A minibinder against a bacterial Ig-like domain

The binder covers a patch of strands and neighboring loops on a bacterial Ig-like domain-containing protein from Bacillota. This surface offers an exposed strand edge, hydrophobic and aromatic side chains, and several glutamates. All structures and binding outcomes here are computed, not measured.

Target sequence: MRKWISAAAVGMALMALVSCGKSDHFDPNTLEQSTVGELSSDVTMRLSQEEFRSVPSELSLVITNHTGEEYTYGSEYHLEVYLDDQWYILPAEEELYFTSIGVMLQPDGINSENIAPEEYREHLPAGHYRVVKEFYGAGGEITAAAEFSISE

Starting binder, 89 residues: MDRLDIKKKEAHKLLRELAAELRKEIPGVELNIAAPNPKGNEKPLPPPEHMIVTIKLPEDDEELKEKAKKITRKFLRKQGFNKVIIEVQ

The predicted pose of the binder on its target:
Amino acid sequence: MRKWISAAAVGMALMALVSCGKSDHFDPNTLEQSTVGELSSDVTMRLSQEEFRSVPSELSLVITNHTGEEYTYGSEYHLEVYLDDQWYILPAEEELYFTSIGVMLQPDGINSENIAPEEYREHLPAGHYRVVKEFYGAGGEITAAAEFSISE
Amino acid sequence: MDRLDIKKKEAHKLLRELAAELRKEIPGVELNIAAPNPKGNEKPLPPPEHMIVTIKLPEDDEELKEKAKKITRKFLRKQGFNKVIIEVQ
């Protein structure tokens, strides 16, 4: 039985969280929509903490390779913000430079790194966000993300 | 020839190829490559004049460290990278 209502109810719960966290600071008309397509299930990311009252100065990111394939990646990441049922690219306040350009992620391996979202933007309004990174394997580039929320 | 600017895709390809060369002699080795001129949100450092290649060995063995350094330097020089700091852990 195909039930649109059940999917909508789950979506509404997520939308309600995003709506409650919506900020006057971000206007979707001033931001570019995310170009990220399907996120990979082969490499996944998790943050050590996913709920904050303000942008964290330091945040641990755990990266898991669920495959027998080796990947490489760098320290580069970007942030996106969830507005009106879509992800938008959140530009850094100033140009960021990332020094680690090649780190190995072993088959079935787990890596961790620290990021500093406060350096990306000194202030983030209440809302729903994600960290986005690219990973490179023999089959090409894949994308993973990790979500977090900032509350009032 | 000394290549200081390396594109992201080229860096990842180089890393995989070097790892393959090292693993012929030293299974289980891990690598990373850092840019010679820091970019990003990491702590400010003086710009490095050299690309830094860090090699993590599966065991702490001085003969193995010297072997890893020799293989790595030979490989990188063949690819045109002469300003490289090689660190073995």

The binder's first helix lies across the patch, its Lys8 and Arg23 forming salt bridges with target Glu76 and Glu70, respectively. Binder Ile33 and Ala35 pair with the target backbone, and the loop that follows reaches target Tyr97. Every substitution below is in the binder.

The first variant changes arginine 16 to aspartate and proline 38 to lysine, and its predicted hold is looser than the starting design's. Helix residue Arg16 originally grazes target Thr72, Tyr136 and Gly137, while loop residue Pro38 rests on target Thr99. No reliable pose emerges to explain the loss, and the starting design stays.

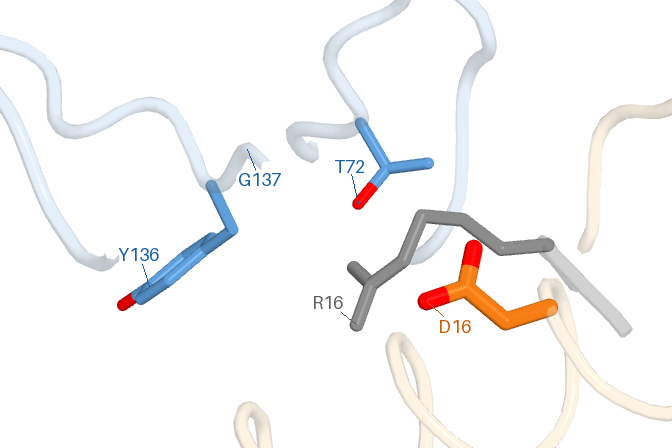
Arginine 16 to aspartate near target Thr72, Tyr136 and Gly137, with the old side chain gray, the new orange and target residues blue. Only one of the repeated predictions is pictured each time, with dashes for its possible hydrogen bonds; a bond that most other predictions lack is treated as absent in the text.

Against the starting design, isoleucine 33 to valine with glycine 40 to arginine computes as about equivalent and is not kept. Val33 retains the strand's backbone hydrogen bonds to target Ile101 and Gly102, though the shorter side chain stops packing against Ile101. In the binder's loop, Arg40 finds no lasting partner.

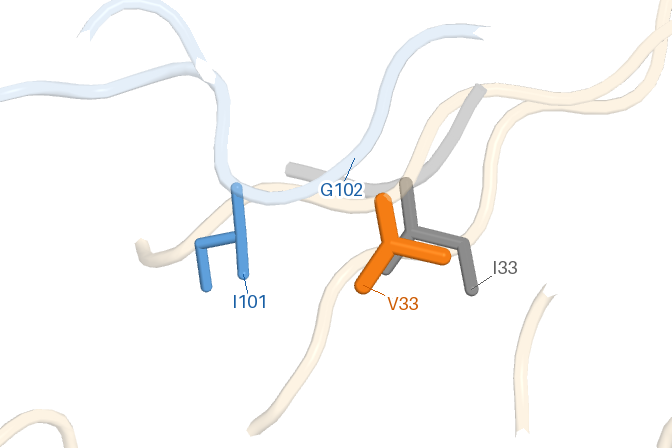
Isoleucine 33 to valine beside target Ile101 and Gly102.

The variant with alanine 34 to serine and proline 38 to tyrosine is judged far better in predicted binding and becomes the best design so far. Tyr38 trades proline's contact with target Thr99 for packing on target Phe98 and Ile101 and a backbone hydrogen bond with Phe98. Ser34, like the alanine, only brushes the target. Replacing proline frees a backbone NH and may let the loop settle, but neither substitution is tested alone.

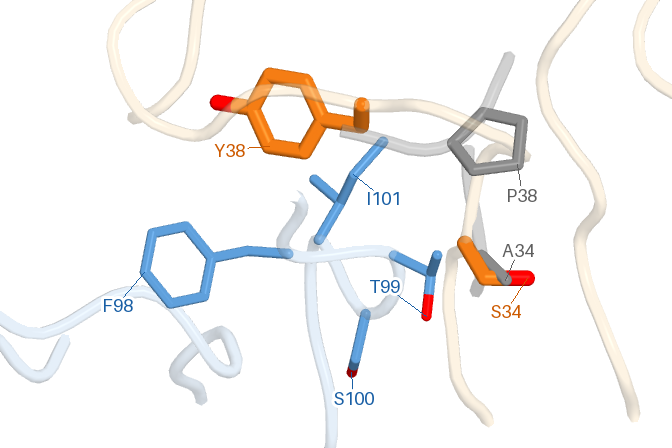
Proline 38 to tyrosine and alanine 34 to serine along target Phe98 through Ile101.

Changing arginine 16 to glutamate and asparagine 37 to glutamine renders the binder far weaker in prediction. In the best design so far, Arg16 hydrogen bonds to the backbone of target Tyr136 and Gly137, while Asn37 hardly reaches target Tyr97. Glutamate cannot donate such bonds, a plausible cause, although the new pose is uncertain.

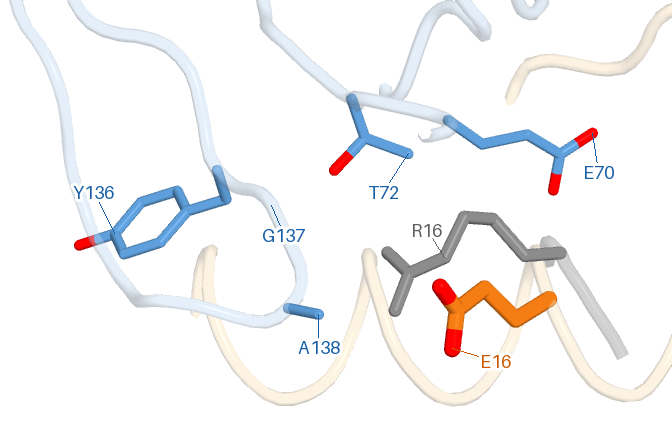
Arginine 16 to glutamate near target Glu70, Thr72, Tyr136 and Gly137.

With tyrosine 38 to phenylalanine and glycine 40 to arginine, the binder is expected to bind far less avidly. Neither new residue engages the target steadily, so the grip on target Phe98 and Ile101 from position 38 disappears. Binder Arg16 also loses its bonds to the target backbone. Either the missing hydroxyl or the loss of glycine's flexibility could be responsible.

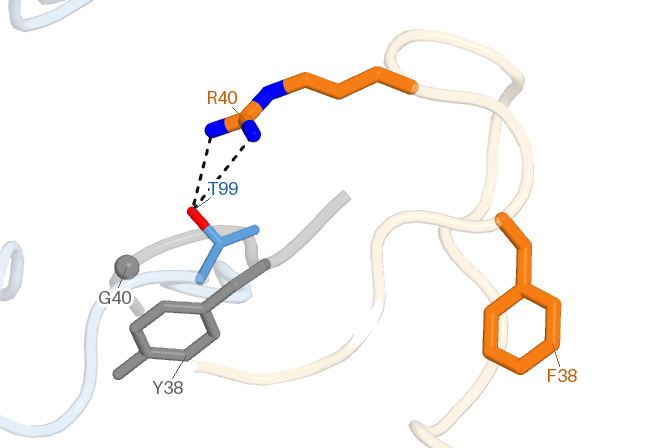
Glycine 40 to arginine and tyrosine 38 to phenylalanine near target Thr99, with the old binder laid onto the new pose.

The next change is arginine 16 to aspartate with lysine 39 to tyrosine, and the modelled hold is much looser. Loop residue Lys39 lies against target Glu95 and Tyr97 beforehand. The variant cannot be placed reliably, but it removes both a positive charge beside that glutamate and the hydrogen bond donors of binder Arg16.

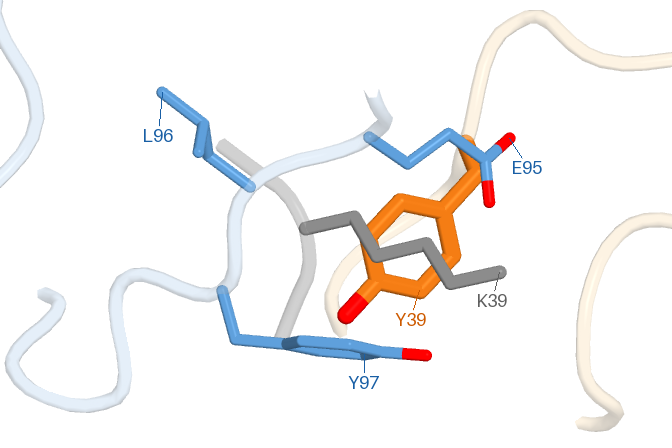
Lysine 39 to tyrosine near target Glu95, Leu96 and Tyr97, with the variant laid onto the earlier pose.

Against the best design so far, arginine 16 to tyrosine with glutamate 30 to alanine computes as far worse. Strand residue Glu30 only skims target Gln106, so losing the well-connected arginine seems the likelier cause, though there is no trustworthy pose to confirm it.

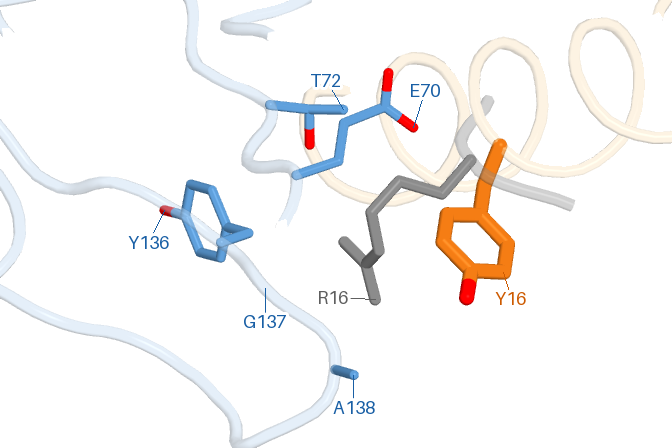
Arginine 16 to tyrosine near target Thr72, Tyr136 and Gly137.

The variant with leucine 31 to arginine and leucine 45 to threonine is judged far worse in predicted binding. Leu31, in the binder's first strand, covers target Met104, and loop residue Leu45 covers target Ile101. Polar replacements probably suit these greasy partners poorly, but the new contacts remain unresolved.

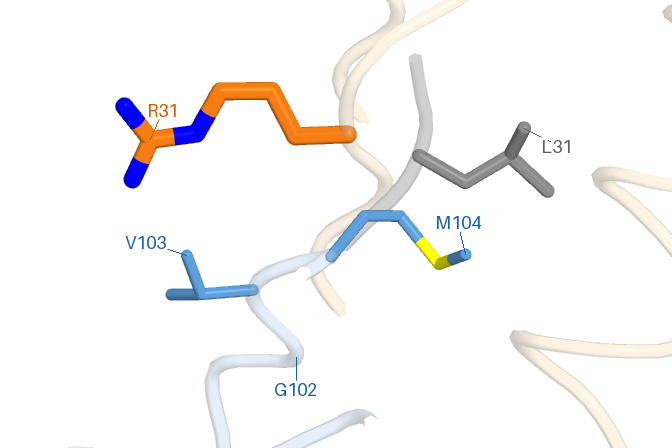
Leucine 31 to arginine beside target Gly102, Val103 and Met104.

Changing serine 34 to lysine and asparagine 37 to alanine makes the modelled binder far less potent. The original residues touch target Tyr97 and Thr99 through Ile101 only lightly, and the variant has no dependable pose, so the contacts do not explain the drop.

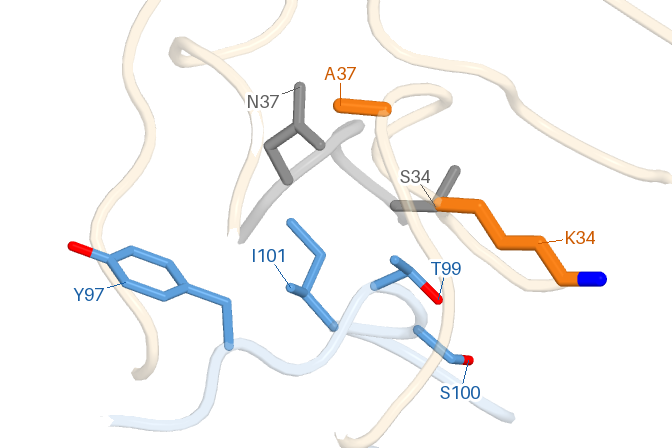
Serine 34 to lysine and asparagine 37 to alanine near target Tyr97, Thr99, Ser100 and Ile101.

With tyrosine 38 to glycine and histidine 50 to lysine, the binder is predicted to bind more avidly, and both substitutions carry forward. The tyrosine's packing is gone, but binder Gly40 takes over the backbone bond with target Phe98, and binder Arg23 gains a hydrogen bond to target Gln106. Position 50 makes no steady contact either way. A more flexible loop may be what helps, though the lysine could contribute indirectly.

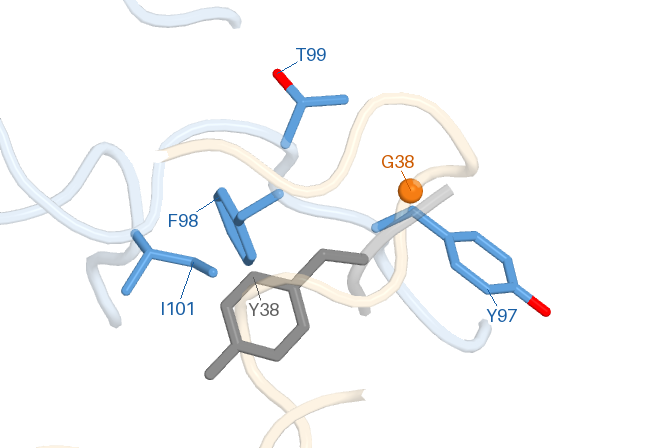
Tyrosine 38 to glycine near target Tyr97, Phe98, Thr99 and Ile101.

When arginine 23 goes to asparagine and asparagine 41 to valine, the predicted hold loosens. Shorter, neutral Asn23 gives up the links to target Glu70 and Gln106. Val41 still touches target Glu76 but lacks asparagine's hydrogen bonds to the backbone of target Leu96 and Phe98. Either loss could matter.

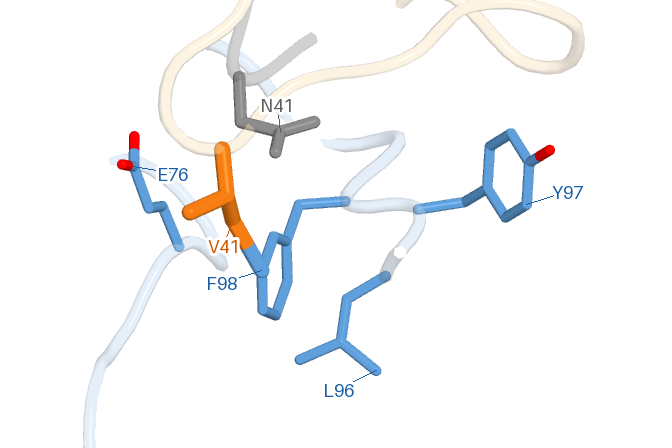
Asparagine 41 to valine near target Glu76, Leu96 and Phe98.

Against the best design so far, asparagine 41 to threonine with glutamine 89 to glutamate computes as about equal and is set aside. Thr41 only grazes the target, and position 89, in the binder's third strand, has no steady contact. The asparagine's hydrogen bonds therefore appear dispensable, which points toward binder Arg23 in the preceding loss.

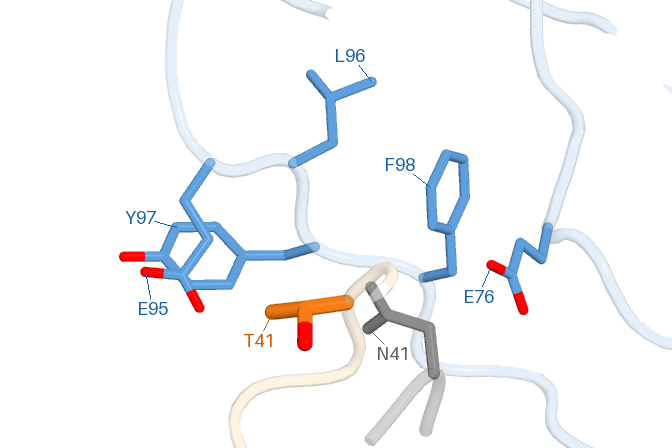
Asparagine 41 to threonine near target Glu76, Glu95, Leu96 and Phe98.

The variant with asparagine 41 to threonine and lysine 43 to proline is judged far better in predicted binding and becomes the best design so far. Neither new residue holds the target, but the loop's contacts shift. Binder Ala35 and Gly38 now hydrogen bond through their backbones to target Tyr97, and binder Glu42 packs against it. The Lys39 salt bridge to target Glu95 and the Gly40 bond to target Phe98 are lost. Since Thr41 brings no gain in the preceding pair, the proline may be shaping the loop, alone or together with it.

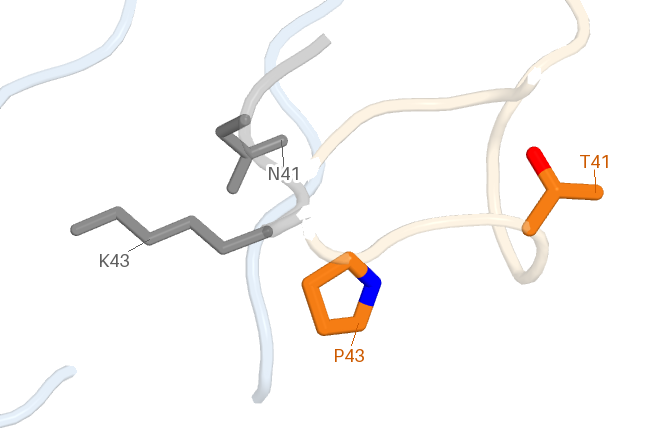
Asparagine 41 to threonine and lysine 43 to proline, with the old binder laid onto the new pose and no target residue close enough to draw.

Changing leucine 15 to glycine and arginine 16 to tyrosine leaves the binder far weaker in prediction. Leu15 sits against target Thr72, Gly102, Val103 and Met104, space that glycine, also a poor helix former, cannot fill. Binder Tyr16 packs broadly but lacks the hydrogen bond to target Gly137. The pose shifts, and binder Lys8 swaps its salt bridge from target Glu76 to Glu134.

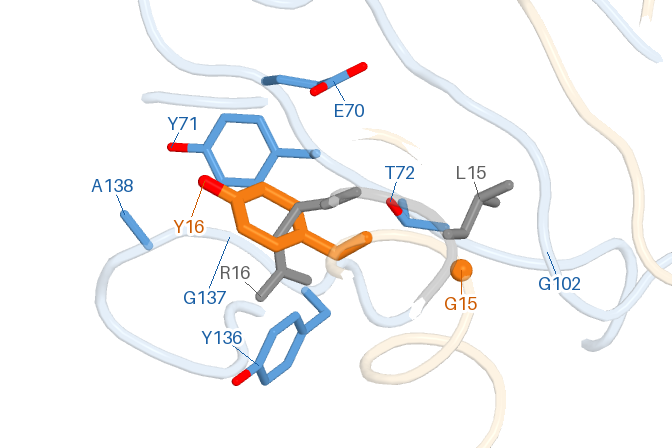
Arginine 16 to tyrosine and leucine 15 to glycine near target Glu70, Thr72, Gly102 and Tyr136.

With alanine 35 to valine and methionine 51 to tryptophan, the binder is expected to bind much less avidly. Val35 and Trp51, the latter in the second strand, both press on target Ile101, as the methionine did. Binder Lys39 regains its salt bridge, but the loop's backbone bonds to target Tyr97 vanish. The added bulk may push the loop out of place.

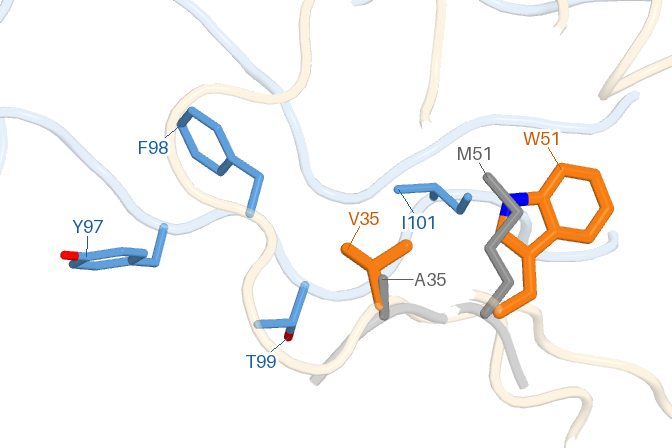
Alanine 35 to valine and methionine 51 to tryptophan near target Tyr97, Thr99 and Ile101.

For histidine 12 to lysine with arginine 16 to aspartate, the computed hold is far looser. Helix residue His12 nestles against target Thr72, Tyr73 and Tyr136, hydrogen bonding to Thr72 and the backbone of target Ile101. Lysine is unlikely to mimic that compact ring, but the pose is uncertain and the arginine is lost too.

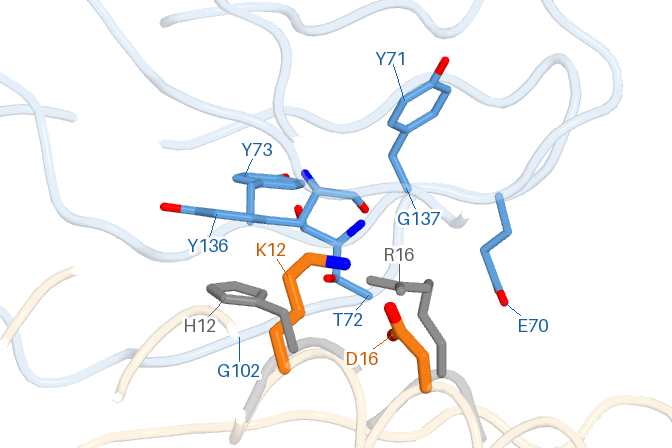
Histidine 12 to lysine and arginine 16 to aspartate near target Thr72, Tyr73 and Tyr136, with the variant laid onto the earlier pose.

The best design overall carries Ser34, Gly38, Thr41, Pro43 and Lys50. It is predicted to bind far better than the start, with a confidently modelled interface.

Final sequence: MDRLDIKKKEAHKLLRELAAELRKEIPGVELNISAPNGKGTEPPLPPPEKMIVTIKLPEDDEELKEKAKKITRKFLRKQGFNKVIIEVQ

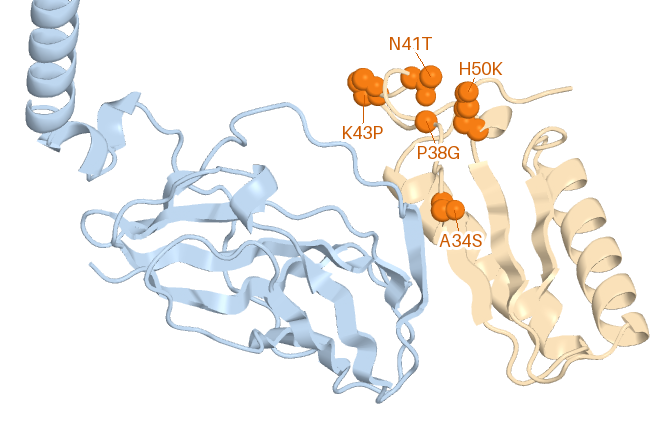
The final complex, with the target pale blue, the binder pale orange and side chains that differ from the start as orange spheres.

The predictions favor a binder helix with His12 against target Thr72 and Tyr136, Arg16 donating to the target backbone at Gly137, and positive residues at 8 and 23 facing target Glu76 and Glu70. They favor hydrophobic Leu15 and Leu31 over target Met104, and backbone pairing from binder positions 33 and 35 along the target's strand edge. The preferred loop meets target Tyr97 with small residues at 35 and 38 and carries Thr41 with Pro43. Although every substitution is tested in a pair, the predictions argue against replacing Arg16 with an acid or tyrosine, removing the interface leucines or Arg23, and adding bulk at binder positions 35 and 51 together.